The binder, an antibody Fv, covered a stretch of β-sheet and a neighbouring helix on acetolactate synthase from Xanthomonadales. All structures and outcomes described here were computed rather than measured, with binding predicted from a model's scoring of the interface.

Target sequence, possibly a single domain: MRRMSCSLVLALDRAEGALLRVLGTIERRGWDVLAVNAASDAQAYTVNLTLGGSRDPEILCRQLQRLVDVQEVRLVGEG

Starting design: VH: QVQLVQSGAEVKKPGASVKVSCKAFGYDFTEYGEHWVRQAPGQGLEWVGWISKNGSSTNYAQKFQGRVTMTRDTSISTAYMELSRLRSDDTAVYYCARTEIVYGPLGIWGQGTMVTVSS VL: DIQMTQSPSSVSASVGDRVTIACRASESIEKSLNWYQQRPGKAPQLLIYAASRLESGVPSRFSGSGSGTDFTLTINSLQPEDFATYYCQQNKKYPRTFGGGTKLEIK

This is the structural model for those sequences.
Amino acid sequence: MRRMSCSLVLALDRAEGALLRVLGTIERRGWDVLAVNAASDAQAYTVNLTLGGSRDPEILCRQLQRLVDVQEVRLVGEG
Amino acid sequence: QVQLVQSGAEVKKPGASVKVSCKAFGYDFTEYGEHWVRQAPGQGLEWVGWISKNGSSTNYAQKFQGRVTMTRDTSISTAYMELSRLRSDDTAVYYCARTEIVYGPLGIWGQGTMVTVSS
Amino acid sequence: DIQMTQSPSSVSASVGDRVTIACRASESIEKSLNWYQQRPGKAPQLLIYAASRLESGVPSRFSGSGSGTDFTLTINSLQPEDFATYYCQQNKKYPRTFGGGTKLEIK
């Protein structure tokens, strides 16, 4: 089984605990969280993620898009 | 069939406001956000802003900050863009477009709404 | 903000020609680059996303390449219906930004 890395950009709700719930879901879906960079400003709560795993990252993006905390997710890189 | 249908052309005086509607057909409106893009006559495409799938987050281009408001009404599957304090250089065709899941391009576009601002 | 620069601003070519349109970003956008076609009087239509992925229903004569800051759209064997203006757009960051457009004239 070949492990790959992928990069996601998420826009989250500013609800308390949103980032933690999203990260928990990612780990439960079988992905290692390798890096997290989160920044909040007046218009958005943006999270850049680097993940490791062997599953299809497009499927993960569709799963994350369905979460109430996630307003947008984009797959921006695969390694 | 998936489509976005926009409200009809508008003629406005300087200083007025305009509200353009964008009704979604053929898909679950609550799964996607929208972008708004305008095009002045003979000019290129200019990004106006984005609204998230539940309406809780927006991002507006700096030049429209304070004059544009984007909203969504999920009960009638309709997105709105309101632009206030209109001036002649706001004359343009205004498009709504659905952002696609995963890679985020603008995959479905409305037909456009011409907004003319003149004395 | 990320500036997107397209070149050329216009190009004339004959049916059957190969045309290449360039798009440059002011900073790395990795592969977060989309291409749109706009025929006169019509809304834009998505051609290519993620730099090189062809949208469903788009003819295979269209292709995209590039990563980082330099991107190209290539049309092989130009057809009469390809008369249009082409725009690149980055979706790496907000605000989204478009290139200035390349008007492709047949003949």
């Amino acid at each position: 089984m070949r492990r790959m890395s992928c990069s996601l950009v998420l826009a989250l709700d500013r609800a308390e605990g949103a980032l933690l719930r999203v990260l928990g879901t990612i780990e439960r879906r079988g992905w290692d969280v390798l890096a997290v960079n989160a920044a909040s400003d007046a218009q958005a709560y943006t999270v850049n993620l680097t993940l490791g795993g062997s599953r299809d990252p497009e499927i993960l993006c569709r799963q994350l898009q369905r979460l109430v905390d996630v307003q947008e997710v984009r797959l921006v890189g695969e390694g | 069939q998936v489509q976005l249908v926009q409200s009809g052309a508008e003629v406005k005086k300087p200083g007025a406001s305009v509200k353009v509607s964008c009704k979604a057909f053929g898909y679950d409106f609550t799964e996607y956000g929208e972008h708004w893009v305008r095009q002045a006559p003979g000019q290129g495409l200019e990004w106006v802003g984005w609204i998230s799938k539940n309406g809780s987050s927006t991002n507006y281009a700096q030049k429209f900050q304070g004059r544009v408001t984007m909203t969504r009404d999920t009960s009638i599957s309709t997105a709105y863009m309101e632009l206030s304090r209109l001036r002649s250089d706001d004359t343009a065709v205004y498009y709504c477009a659905r952002t696609e899941i995963v890679y985020g391009p603008l995959g479905i576009w409305g037909q456009g709404t011409m907004v003319t601002v003149s004395s | 903000d990320i500036q997107m620069t397209q070149s050329p601003s216009s190009v004339s070519a004959s049916v059957g020609d190969r045309v290449t349109i360039a798009c440059r970003a002011s900073e790395s956008i990795e592969k977060s680059l989309n291409w749109y076609q706009q025929r006169p009087g019509k809304a834009p239509q998505l051609l290519i996303y993620a730099a090189s992925r062809l949208e469903s229903g788009v003819p295979s004569r269209f292709s995209g390449s590039g990563s980082g800051t330099d991107f190209t759209l290539t049309i092989n064997s130009l057809q009469p219906e390809d008369f249009a203006t082409y725009y690149c757009q980055q979706n790496k960051k907000y605000p989204r930004t478009f290139g200035g457009g390349t008007k492709l004239e047949i003949k």

Residues are numbered sequentially along each chain, and binder residues are marked VH or VL. At the start, VH Val102 in CDR-H3 lay against Glu58, Cys61 and Arg62 of the target helix and paired its backbone with Leu75 of the adjacent strand. CDR-H2 reached target Asp13 and Gln71, while CDR-L3 met target Glu72 and Arg74.

The first variant, VL S32Y in CDR-L1, ranked far worse than the start. The serine had only grazed target Arg74 and Val76, whereas the tyrosine packed against Val76. That added contact did not explain the drop, although a large ring may have been awkward so close to the strand.

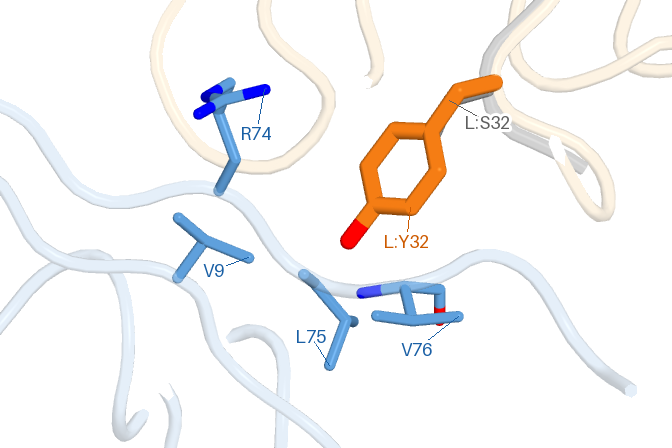
VL S32Y, with the old side chain in gray, the new one in orange, and target Val9, Arg74, Leu75 and Val76 in blue. Each close-up shows one of several predicted models, with close polar atoms joined by dashes; a bond that most other predictions lack is treated as absent in the text.

Next door, VL K31Q was predicted to be helpful and became the current lead. The lysine had made no lasting contact. The glutamine paired backbone to backbone with target Val76, rested on Gly77 and hydrogen-bonded to the backbone of Glu78. VL Glu30 and Ser32 also settled against target Val76, and VL Glu30 bonded to target Ser7. A shorter, neutral amide apparently let the whole loop lie along the strand.

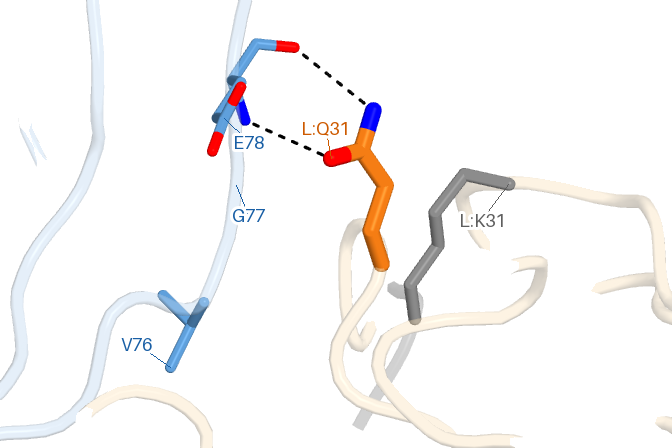
VL K31Q beside target Val76, Gly77 and Glu78.

Combining VH W50Y with VH T99I made predicted binding much weaker. The tryptophan had packed against target Glu72, which the smaller tyrosine scarcely reached, while the isoleucine pressed on Glu72 where threonine had only brushed it. Several of the new CDR-L1 contacts also disappeared. Lost aromatic surface or a nonpolar group beside a carboxylate could have been responsible, but neither replacement was tested alone.

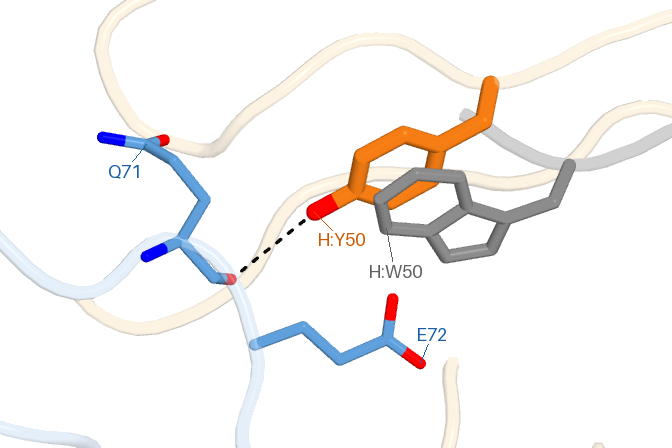
VH W50Y with target Gln71 and Glu72.

VH N54S in CDR-H2 ranked about level with the current lead and was not kept. Serine preserved the asparagine's hydrogen bond to target Gln71 and also bonded through its backbone, suggesting that either small polar residue could serve.

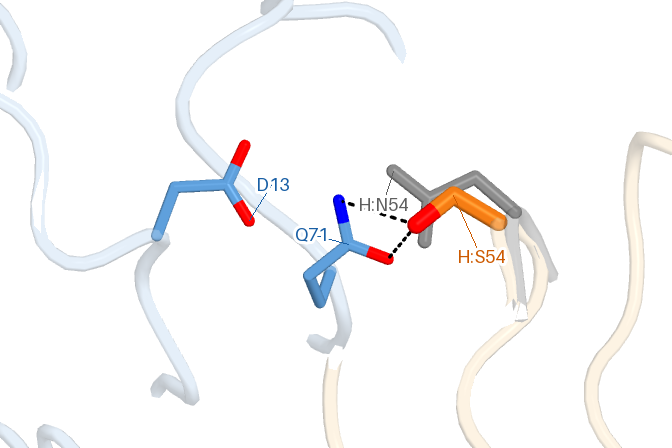
VH N54S near target Asp13 and Gln71.

The variant carrying VH K53N and VH Y103W was far inferior by the score. The lysine had bonded to the backbone of target Gln65, and the tyrosine had packed on target Glu58 and Leu75 while hydrogen-bonding to Glu58 and Glu78. The variant could not be placed reliably, so its contacts were unknown. Asparagine may have been too short, or tryptophan too bulky.

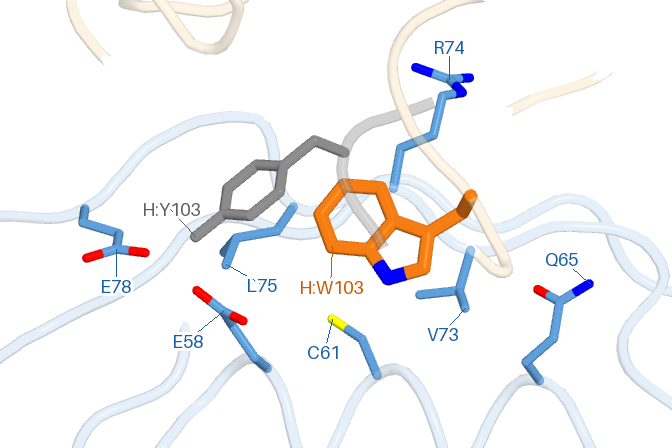
VH Y103W laid onto the earlier design's pose, with target residues including Glu58, Cys61, Leu75 and Glu78.

VH Y103D together with VL E30N was expected to be a much weaker binder. Again, no trustworthy pose emerged. Aspartate removed the ring and introduced a negative charge at a position that had faced target Glu58 and Glu78, a plausible source of repulsion. The VL replacement may also have disturbed contacts with target Ser7, Val76 and Gly77.

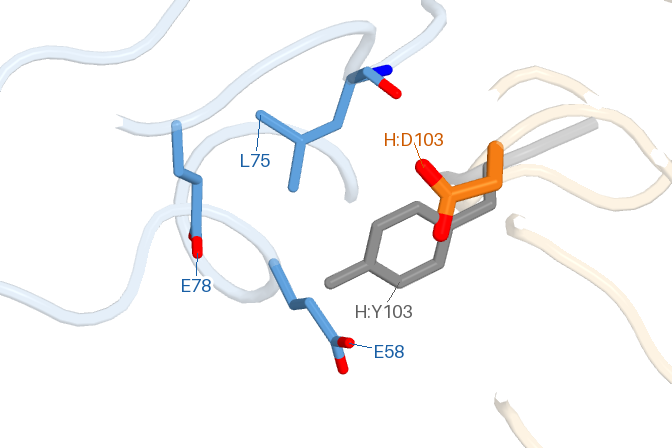
VH Y103D with target Glu58, Leu75 and Glu78.

In CDR-L3, VL K92Y and VL Y94H ranked better as a pair and joined VL K31Q in the current lead. VL Tyr92 did what the lysine had done, bonding through its backbone to target Arg74 and packing on Val76. VL His94 gave up the old tyrosine's hydrogen bond to target Glu72, and VH Trp50 gained contact with target Ala11. These changes did not clearly account for the gain. Removing a positive charge near target Arg74 may have helped, but neither replacement could be credited separately.

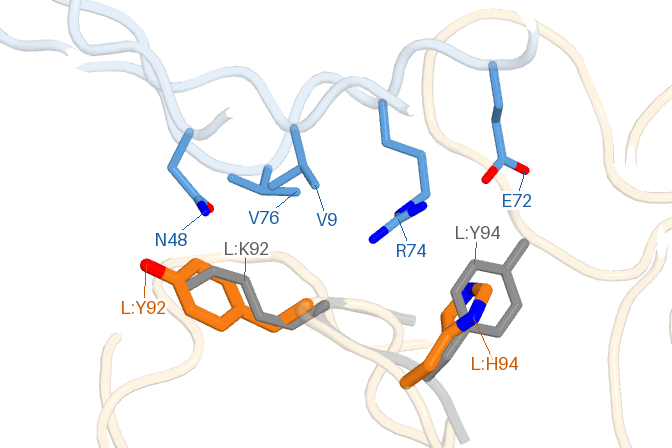
VL K92Y and Y94H with target Val9, Asn48, Glu72, Arg74 and Val76.

VH V102M was predicted to be very harmful. Methionine retained the backbone pairing with target Leu75 and most of the valine's packing, but lost target Arg62. Neighbouring VH Tyr103 let go of target Glu58, and VL Ser32 lost its backbone pairing with target Val76. The longer side chain probably fitted poorly between helix and strand, and new hydrogen bonds elsewhere did not compensate.

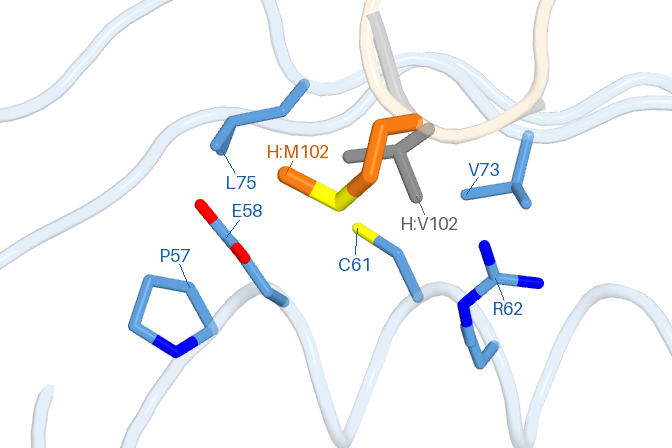
VH V102M among target Pro57, Glu58, Cys61, Arg62, Val73 and Leu75.

Pairing VH V102M with VL R53W also ranked far below the current lead. Methionine again missed target Arg62, and the tryptophan found no stable partner where arginine had formed salt bridges with target Glu58 and Glu78. Because VH V102M alone had caused a large drop, the cost of losing those bridges remained uncertain.

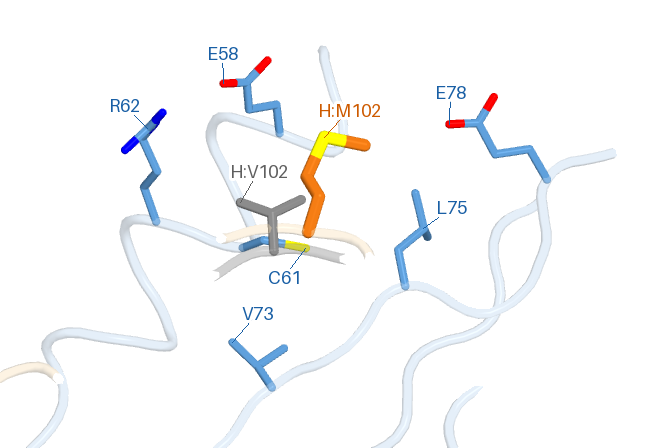
VH V102M with target Glu58, Cys61, Arg62, Val73, Leu75 and Glu78.

With VH Y32H in CDR-H1, predicted binding was essentially unchanged, and the current lead stayed. Neither ring made sustained contact with the target, which probably explained the tolerance.

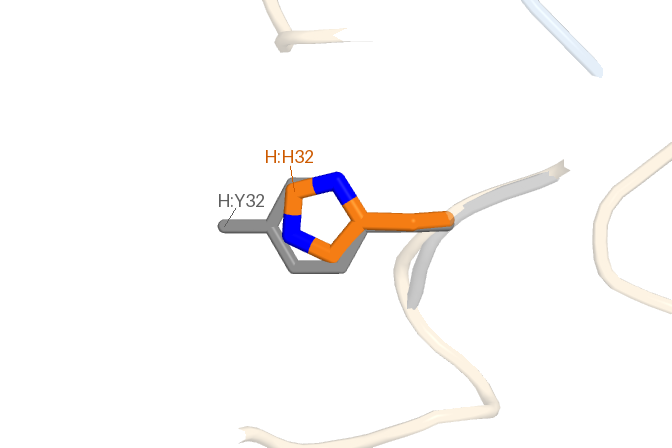
VH Y32H, with no target residue close enough to be drawn.

VL N91D with VL R96K was inferior by the score. Aspartate kept the asparagine's backbone hydrogen bond to target Arg74. Lysine, however, lost the arginine's salt bridge to target Glu72 and its packing on Arg74, while remaining near that like charge. Arginine's flat guanidinium group can stack on another arginine while pairing with a carboxylate, which may have mattered here, though the aspartate could also have contributed.

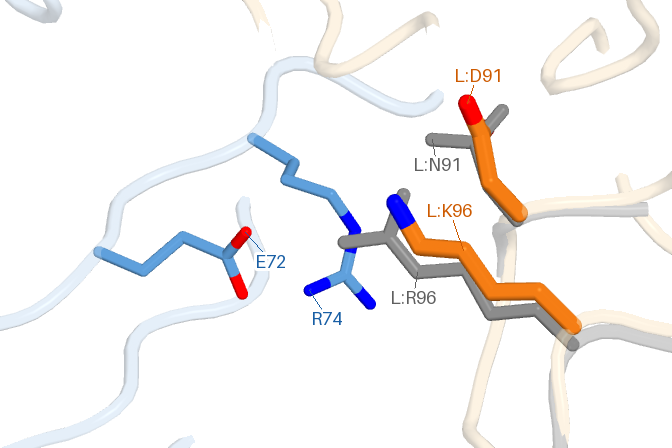
VL N91D and R96K beside target Glu72 and Arg74.

VH S52V plus VH S57Q was predicted to be harmless but offered no advantage, and was set aside. Valine packed on target Gln71 as serine had. Glutamine turned a glancing contact into a hydrogen bond with the backbone of target Leu12 and packing on Ala44. VH Tyr103 meanwhile lost its bond to target Glu78.

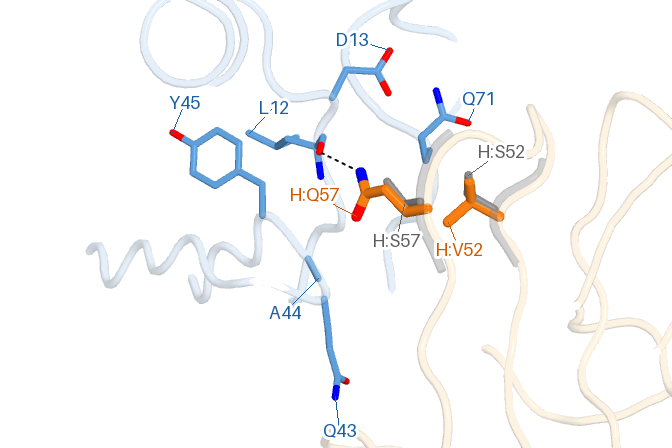
VH S52V and S57Q with target Leu12, Asp13, Gln43, Ala44, Tyr45 and Gln71.

VL E30L ranked about the same as the current lead and was not adopted. Leucine still lay against target Val76 and Gly77 but could not hydrogen-bond to Ser7, suggesting that this bond was dispensable while the packing remained.

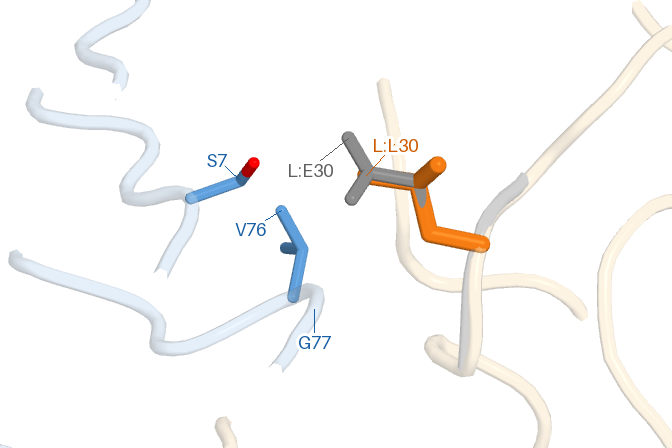
VL E30L near target Ser7, Val76 and Gly77.

For VH Y103F, predicted binding was about equal, so tyrosine stayed. Phenylalanine kept the packing on target Glu58 and Leu75 without the hydrogen bonds to Glu58 and Glu78, although VH Val102 lost its packing on target Leu75. The ring therefore seemed more important than the hydroxyl.

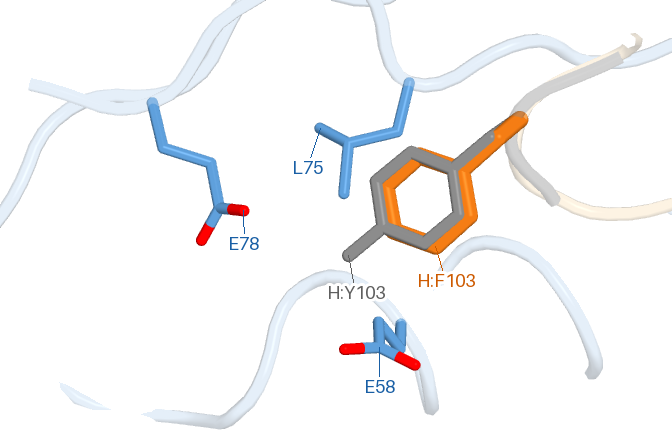
VH Y103F beside target Glu58, Leu75 and Glu78.

VH S52P was on a par by the score and was not carried forward. Proline, like serine and valine, packed on target Gln71. VH Asn54 lost its hydrogen bond to that residue while VH Ser57 gained one, so the loop appeared able to redistribute its contacts.

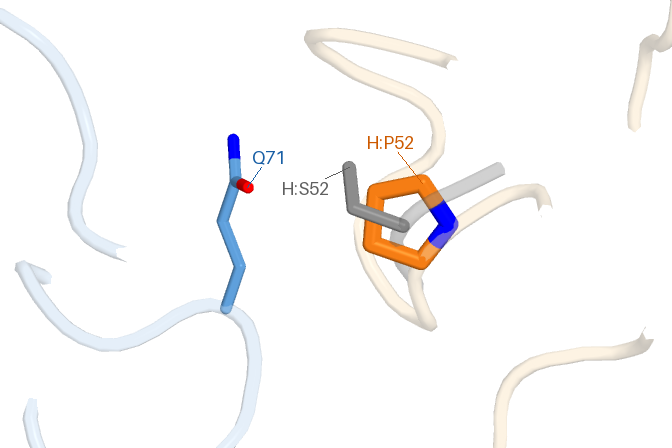
VH S52P with target Gln71.

VH N54S, now tried on the current lead with its altered CDR-L3, was again predicted to be harmless and was not retained. Serine bonded to target Gln71 through both side chain and backbone, and VH Ser52 also gained a bond there. The extra hydrogen bonding brought no evident benefit.

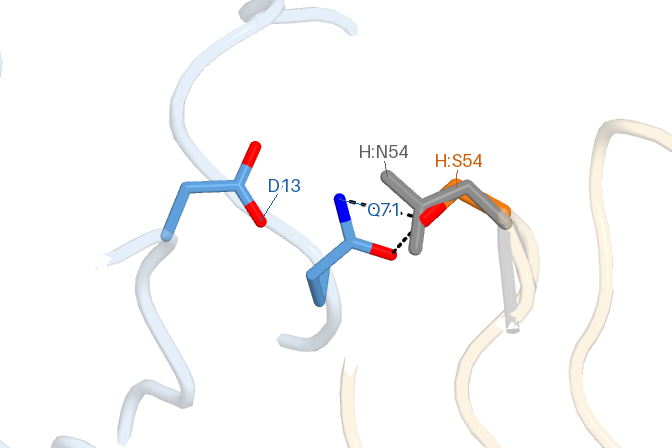
VH N54S with target Asp13 and Gln71.

The best design overall carried VL K31Q, K92Y and Y94H with an unchanged VH. It ranked far better than the start, and its interface was predicted with confidence.

Final design: VH: QVQLVQSGAEVKKPGASVKVSCKAFGYDFTEYGEHWVRQAPGQGLEWVGWISKNGSSTNYAQKFQGRVTMTRDTSISTAYMELSRLRSDDTAVYYCARTEIVYGPLGIWGQGTMVTVSS VL: DIQMTQSPSSVSASVGDRVTIACRASESIEQSLNWYQQRPGKAPQLLIYAASRLESGVPSRFSGSGSGTDFTLTINSLQPEDFATYYCQQNYKHPRTFGGGTKLEIK

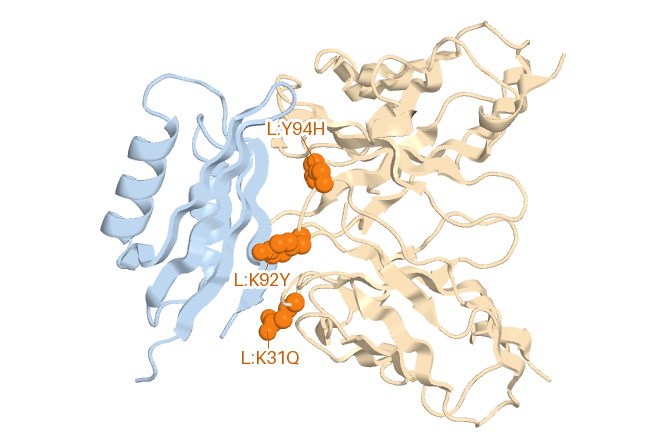
The whole final complex, with the target in pale blue, the binder in pale orange and the side chains that differ from the start as orange spheres.

The predictions favored a binder that followed the target strand from Arg74 to Glu78 with backbone hydrogen bonds, supplied by VH Val102 and VL Gln31, Ser32, Asn91 and Tyr92. In CDR-L1, they preferred glutamine to lysine at VL 31 and a small residue to tyrosine at VL 32. In CDR-L3, VL Tyr92 and His94 were supported only as a pair. Between helix and strand, the target appeared to want compact valine rather than methionine at VH 102, beside tyrosine or phenylalanine at VH 103.

Evidence from combined replacements also favored keeping VH Trp50 and Thr99 near target Glu72, VH Lys53 at target Gln65, and VL Arg96 between target Glu72 and Arg74. VL Arg53 suited the acidic target pair Glu58 and Glu78, though its contribution was never isolated. Tryptophan or aspartate at VH 103 looked best avoided, with the same caveat. VH 32, 52, 54 and 57 and VL 30 tolerated the replacements tried, but none of those improved predicted binding.